The target is a winged helix-turn-helix transcriptional regulator from Staphylococcus, or possibly one domain of it.

Target sequence: QLCNRTLKSKWVLDIIFQLKISSLSFMQLLENIDGINKRILSLTLKKLKNEDIIKLANTEDKKYYLSNYGDTIFLIICELGYWNKENF

Starting binder: NDEDDDEEREAVKIAQKLLKEFKKKATKIIRRRRAADDGADDDDDDKDIAELLKAMLKLIKLAREYKEAGFTDVAPLIITTLESVITAVFL

Computed backbone of the complex, before any changes:
Amino acid sequence: QLCNRTLKSKWVLDIIFQLKISSLSFMQLLENIDGINKRILSLTLKKLKNEDIIKLANTEDKKYYLSNYGDTIFLIICELGYWNKENF
Amino acid sequence: NDEDDDEEREAVKIAQKLLKEFKKKATKIIRRRRAADDGADDDDDDKDIAELLKAMLKLIKLAREYKEAGFTDVAPLIITTLESVITAVFL
């Protein structure tokens, strides 16, 4: 079910998974996520920030990180992936 | 007709009721976002999202409990609903 995501949903998932590993800057995310460009990344980060799924550190590093909501969403996505792997 | 099927049918009814209320929470958020009142941030949306996420975690726990109880029909109902809602609201 999660594998039938729109292209927009793919970018959101990629960003959440990358930020679960480590806080990352805009350029680090751009480098790490295959196929994304600056425009798509900028728009997607704005959406996730407005939804309070990610936060931007107010420091010179300008690194994004998952909020508590973002951590919860990551957990839910992983649990749903586990259930799909078990083939109900 | 197996007597164990009666217990599972009751669990399905309970799950359907809980999922109906859960879907109402999701629909409220989706309709607010589609209402074309752009740029209207408010604290109610943040509370609604927090409640939705908490409900999702509770439903995942319930699905696990039903699977462990042998209620093989009800857990997929919960999981399929959760997948649909997280996609519609967050992805």

All structures and outcomes here are model predictions, and none has been checked by experiment.

The first variant makes two swaps in the binder's third helix, L82K and E83Q. Both original residues rest against the target's Leu80, and Glu83 also hydrogen-bonds to its Asn84. The modelled interface deteriorates sharply, leaving no reliable bound structure. A charged lysine is probably a poor partner for Leu80, though the two swaps cannot be judged separately.

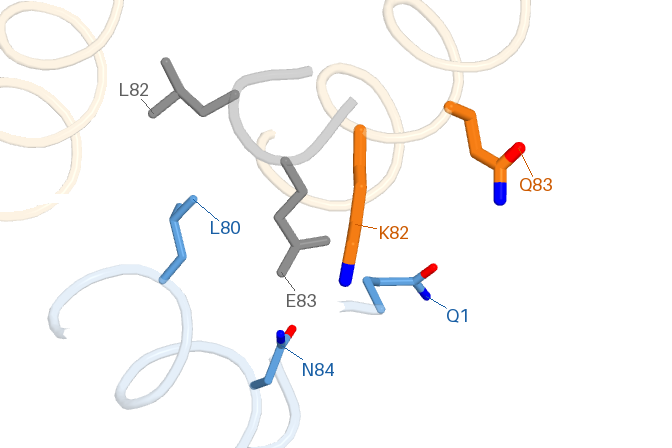
E83Q and L82K laid onto the earlier pose near the target's Gln1, Leu80 and Asn84, with old side chains gray, new ones orange and target residues blue. In every panel, a dashed line is a polar contact in that particular model; the discussion ignores those that don't recur across predictions.

T87L, on the same helix, replaces a threonine that has no consistent contact with the target. The modelled interface deteriorates, and the binder's placement becomes uncertain. The contacts don't explain why, so the starting design remains the incumbent, our best so far.

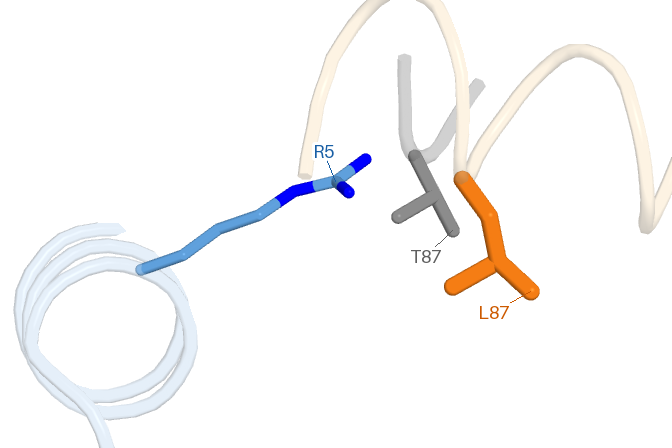
T87L beside the target's Arg5.

Next come I60L and P76R. Ile60, in the binder's second helix, lies against the target's Ile76 and Glu79, while Pro76, in the third, meets its Phe88. The modelled interface improves, and this variant becomes the incumbent. Both new residues keep the same partners, and the binder's Arg33 now presses against the target's Glu51 as well as forming a salt bridge with it. Leucine and arginine both suit helices better than the residues they replace, which may help, but neither swap can take the credit alone.

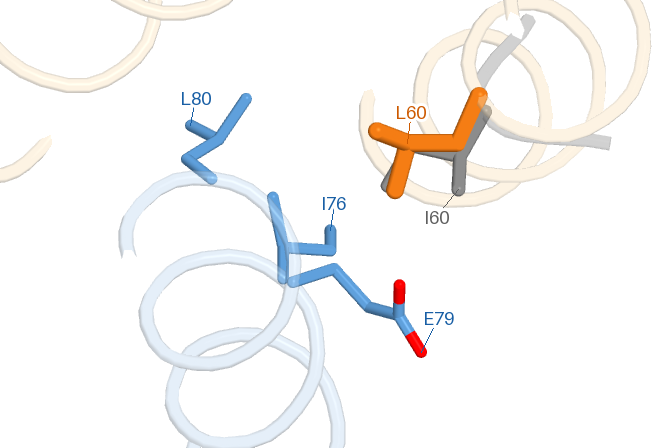
I60L with the target's Ile76, Glu79 and Leu80.

A50L and I79F enlarge two hydrophobic side chains. The binder's Ala50, in helix 2, touches the target's Tyr69, and its Ile79, in helix 3, nestles against Leu80, Trp83 and Phe88. A steep deterioration of the modelled interface follows, with no dependable docking. Either larger residue could be crowding a spot that was already filled.

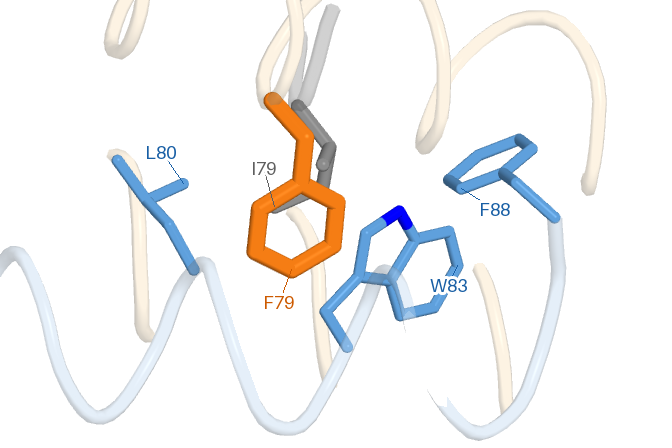
I79F among the target's Leu80, Trp83 and Phe88.

Another variant pairs D46V with L82K. The binder's Asp46, in helix 2, sits near the like-charged Asp52 of the target and shares a backbone hydrogen bond with Tyr69, while Leu82 covers the target's Leu80. The modelled interface deteriorates badly and the binding arrangement is unresolved. Valine removes a likely repulsion, but any benefit may be swamped by the lysine, which has now appeared in two large setbacks.

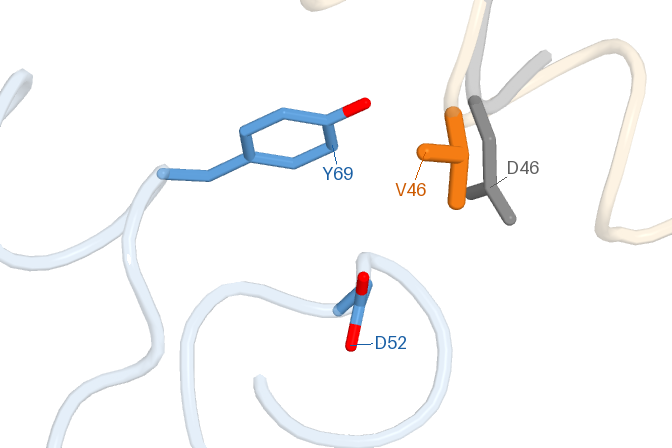
D46V laid onto the earlier pose, near the target's Asp52 and Tyr69.

L57F and V89F each introduce an aromatic ring. Leu57, in the binder's second helix, contacts the target's Thr72 and Ile76, and Val89, in the third, only grazes Glu51. The modelled interface deteriorates greatly, and no convincing complex emerges. A rigid ring may be hard to fit between closely packed helices, though either swap could be responsible.

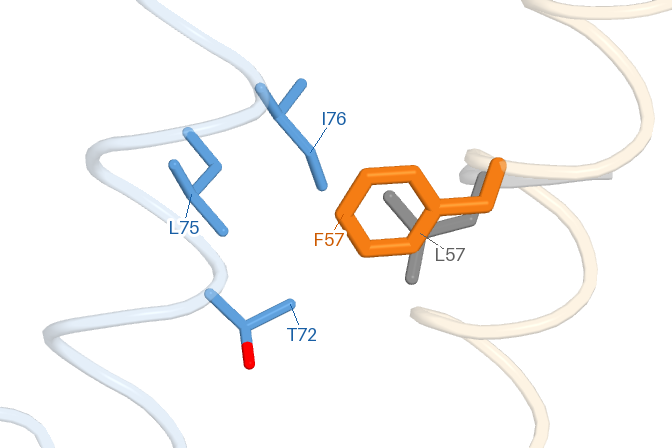
L57F beside the target's Thr72, Leu75 and Ile76.

A50L is then made alone, changing the small side chain that faces the target's Tyr69. This causes a large deterioration in the modelled interface, again without a trustworthy placement. There is probably too little room for leucine here. The swap is enough to account for the earlier result with I79F, which leaves that phenylalanine's effect unknown.

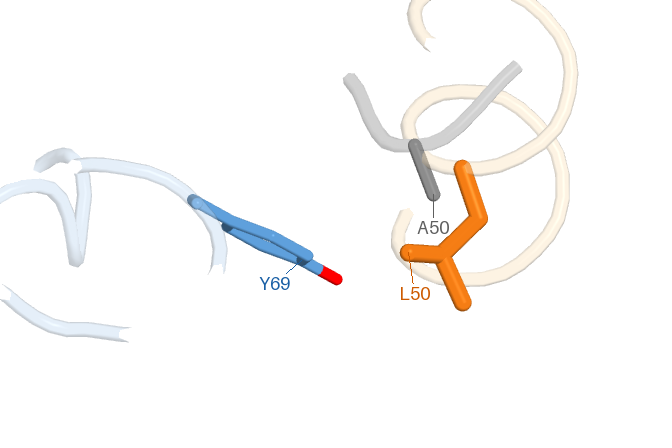
A50L next to the target's Tyr69.

E83T shortens the binder residue that lies on the target's Leu80 and hydrogen-bonds to Asn84. The modelled interface holds about level, and the incumbent keeps its glutamate. Threonine only brushes those two residues, suggesting that the hydrogen bond contributes little overall.

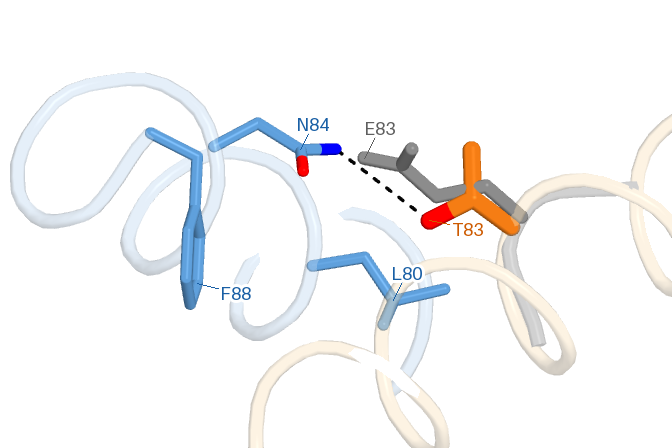
E83T with the target's Leu80, Asn84 and Phe88.

The following variant combines L57E and A75L. Leu57 leans on the target's Thr72 and Ile76, and Ala75, in the binder's third helix, sits against Trp83. Here the modelled interface deteriorates severely, with no clear bound position. Burying a carboxylate beside isoleucine would cost it favorable contact with water, and leucine might crowd the tryptophan. Either or both could be at work.

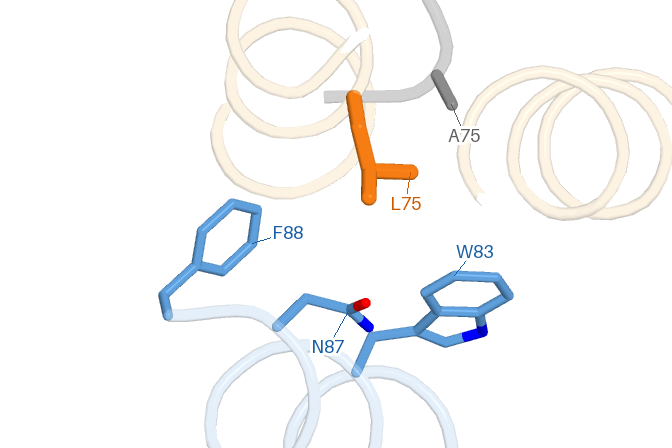
A75L near the target's Trp83, Asn87 and Phe88.

I79F and L82S change neighbors on one face of helix 3. Both original residues touch the target's Leu80, with Ile79 also reaching Trp83 and Phe88. The modelled interface deteriorates by a wide margin, and the binder cannot be placed with confidence. Serine gives up hydrophobic surface while phenylalanine adds bulk, so the pair plausibly spoils the fit around Leu80.

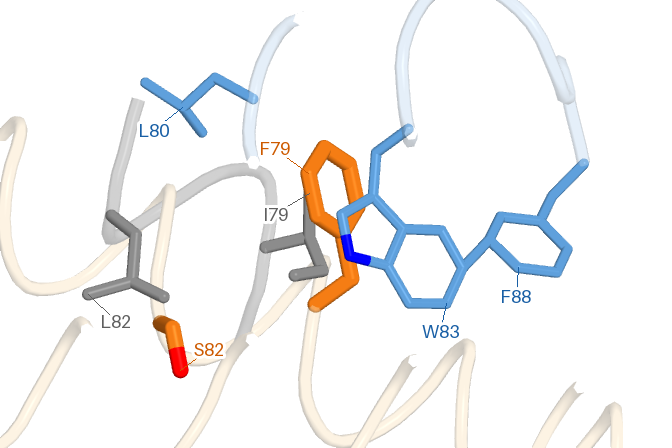
I79F and L82S with the target's Leu80, Trp83 and Phe88.

L53Y arrives together with R76F. Leu53, in the binder's second helix, is tucked among the target's Tyr69, Thr72 and Ile73, and Arg76 lies along its Phe88. The result is a much deteriorated modelled interface with no settled pose. Tyrosine may be too large for the leucine's niche, although the change at position 76 could also matter.

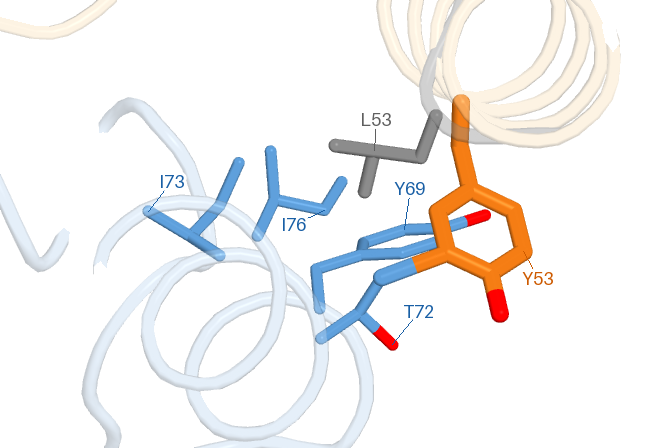
L53Y among the target's Tyr69, Thr72, Ile73 and Ile76.

L53Q changes only that leucine, with its contacts to the target's Tyr69, Thr72 and Ile73. The modelled interface deteriorates heavily, and the docking is unreliable. Glutamine is close to leucine in size, so the likely cost is putting a polar amide in a largely nonpolar site.

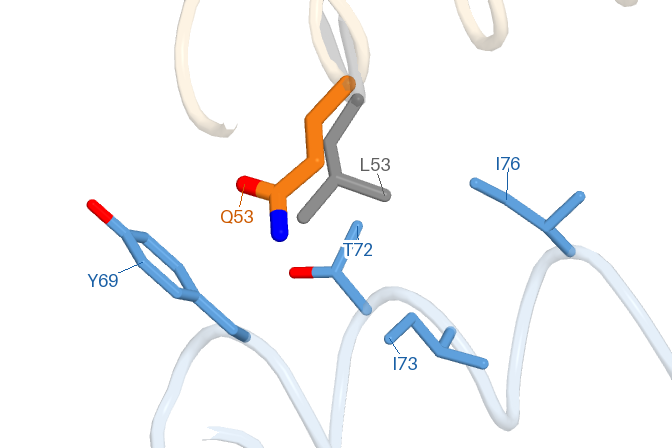
L53Q laid onto the earlier pose, with the target's Tyr69, Thr72, Ile73 and Ile76.

L53A trims the same side chain, while L82I reshapes the binder's contact with the target's Leu80. Once more the modelled interface deteriorates sharply, yielding no credible complex. Alanine could leave a hollow beside the target's Tyr69 and Ile73, which would fit a site that needs both leucine's size and its hydrophobicity. Isoleucine's different branching may contribute too.

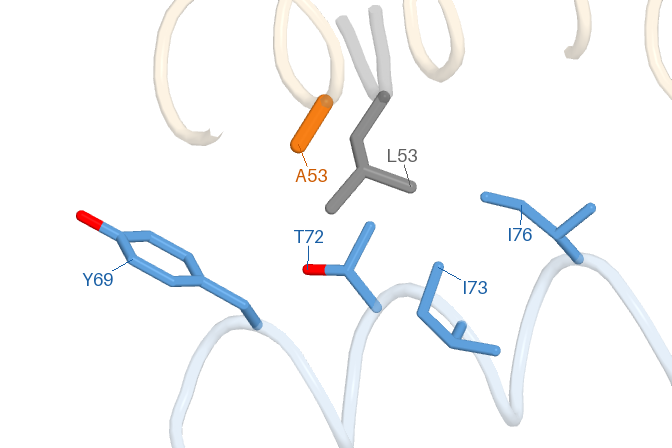
L53A with the target's Tyr69, Thr72, Ile73 and Ile76.

E83L and F90Y both fall in helix 3. Glu83 meets the target's Leu80 and Asn84, while Phe90 rests on its Ile53 and Ile73 and has a backbone hydrogen bond with Lys47. The modelled interface deteriorates markedly, leaving the binder's position in doubt. Since position 83 tolerates threonine, a tyrosine hydroxyl stranded between isoleucines is a reasonable suspect, but leucine at 83 is not cleared.

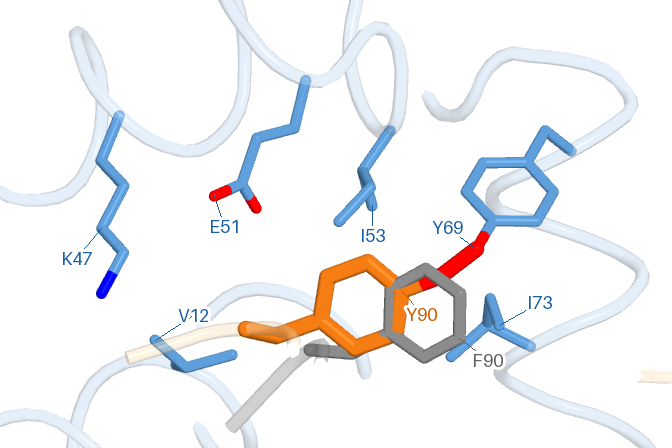
F90Y surrounded by the target's Val12, Lys47, Glu51, Ile53, Tyr69 and Ile73.

D46Q and A50G lie one turn apart in helix 2. The binder's Asp46 is close to the target's Asp52, and both it and Ala50 contact Tyr69. With this pair the modelled interface improves, giving a new incumbent. Gln46 keeps the backbone hydrogen bond with Tyr69, settles against Asp52 and adds a hydrogen bond to the backbone of the target's Asn50. Gly50 hardly touches Tyr69.

Elsewhere, the binder's Ile49 gains contact with Glu51, its Arg33 comes near the like-charged Lys47, and its Ile79 loses Phe88. Trading an acid for a neutral amide probably relieves repulsion, and glycine may ease the tight spot suggested by A50L. Their separate contributions are unknown.

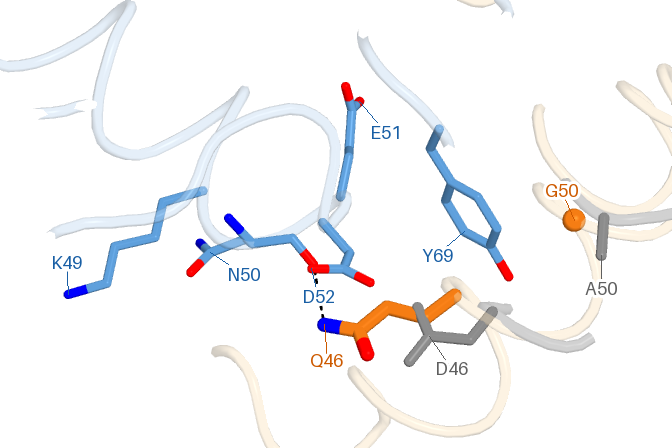
D46Q and A50G with the target's Lys49, Asn50, Glu51, Asp52 and Tyr69.

R33H is tried with L53Y. Arg33, in the binder's first helix, forms a salt bridge with the target's Glu51 and sits near Lys47, while Leu53 still occupies its niche by Tyr69, Thr72 and Ile73. The modelled interface deteriorates drastically, with no firm bound structure. Histidine is shorter and mostly neutral, so it would probably lose the salt bridge, but every variant that replaces Leu53 has fared this poorly.

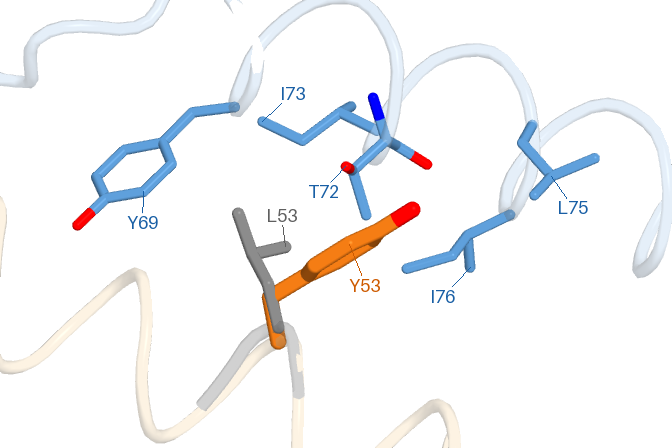
L53Y laid onto the earlier pose, with the target's Tyr69, Thr72, Ile73, Leu75 and Ile76.

D45L replaces an aspartate in the binder's second helix that makes only glancing contact with the target's Glu51. The modelled interface improves, and the swap is kept. Leu45 packs against Glu51, while the binder's Phe90 loses its backbone hydrogen bond with Lys47. Leucine likely helps by covering the glutamate's hydrocarbon stem and removing a negative charge from an acidic neighborhood.

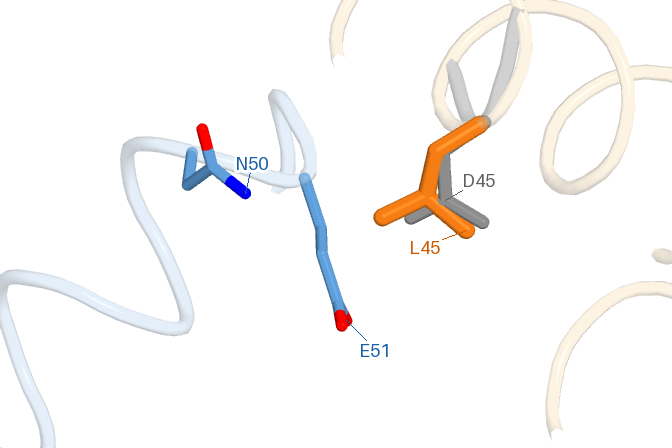
D45L beside the target's Asn50 and Glu51.

That variant is the best overall. It carries D45L, D46Q, A50G, I60L and P76R, and its modelled interface is confidently predicted and greatly improved over the start.

Final binder: NDEDDDEEREAVKIAQKLLKEFKKKATKIIRRRRAADDGADDDDLQKDIGELLKAMLKLLKLAREYKEAGFTDVARLIITTLESVITAVFL

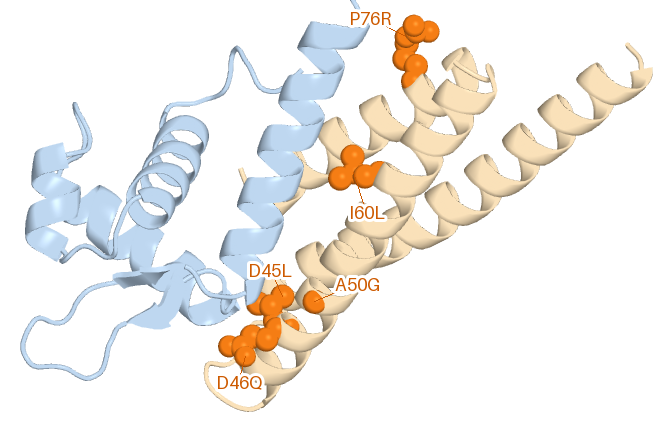
The whole final complex, with the target pale blue, the binder pale orange and side chains that differ from the start as orange spheres.

For this target, the predictions favor closely fitted hydrophobic side chains along the helix running from its Tyr69 to Trp83. The binder's Leu53, Leu57 and Leu60 cover the stretch from Tyr69 to Glu79, helped by Met56 and Ile86 at the target's Ile76. The binder's Ala75, Ile79 and Leu82 take up the Leu80 and Trp83 patch, while Phe90 meets Ile53 and Ile73, and Leu91 meets Val12 and Leu13. Around the edges, the binder's Arg33 and Arg64 pair with the target's Glu51 and Glu79.

Near the target's acidic Glu51 and Asp52, the predictions prefer uncharged binder residues at 45 and 46, specifically leucine and glutamine, the latter together with glycine at 50. Position 83 can do without its hydrogen bond. The clearest swaps to avoid are a bulky leucine at 50, a polar glutamine at 53 and, less severely, leucine at 87. Charges or larger rings within the hydrophobic strip also look unfavorable, although that evidence comes only from paired swaps.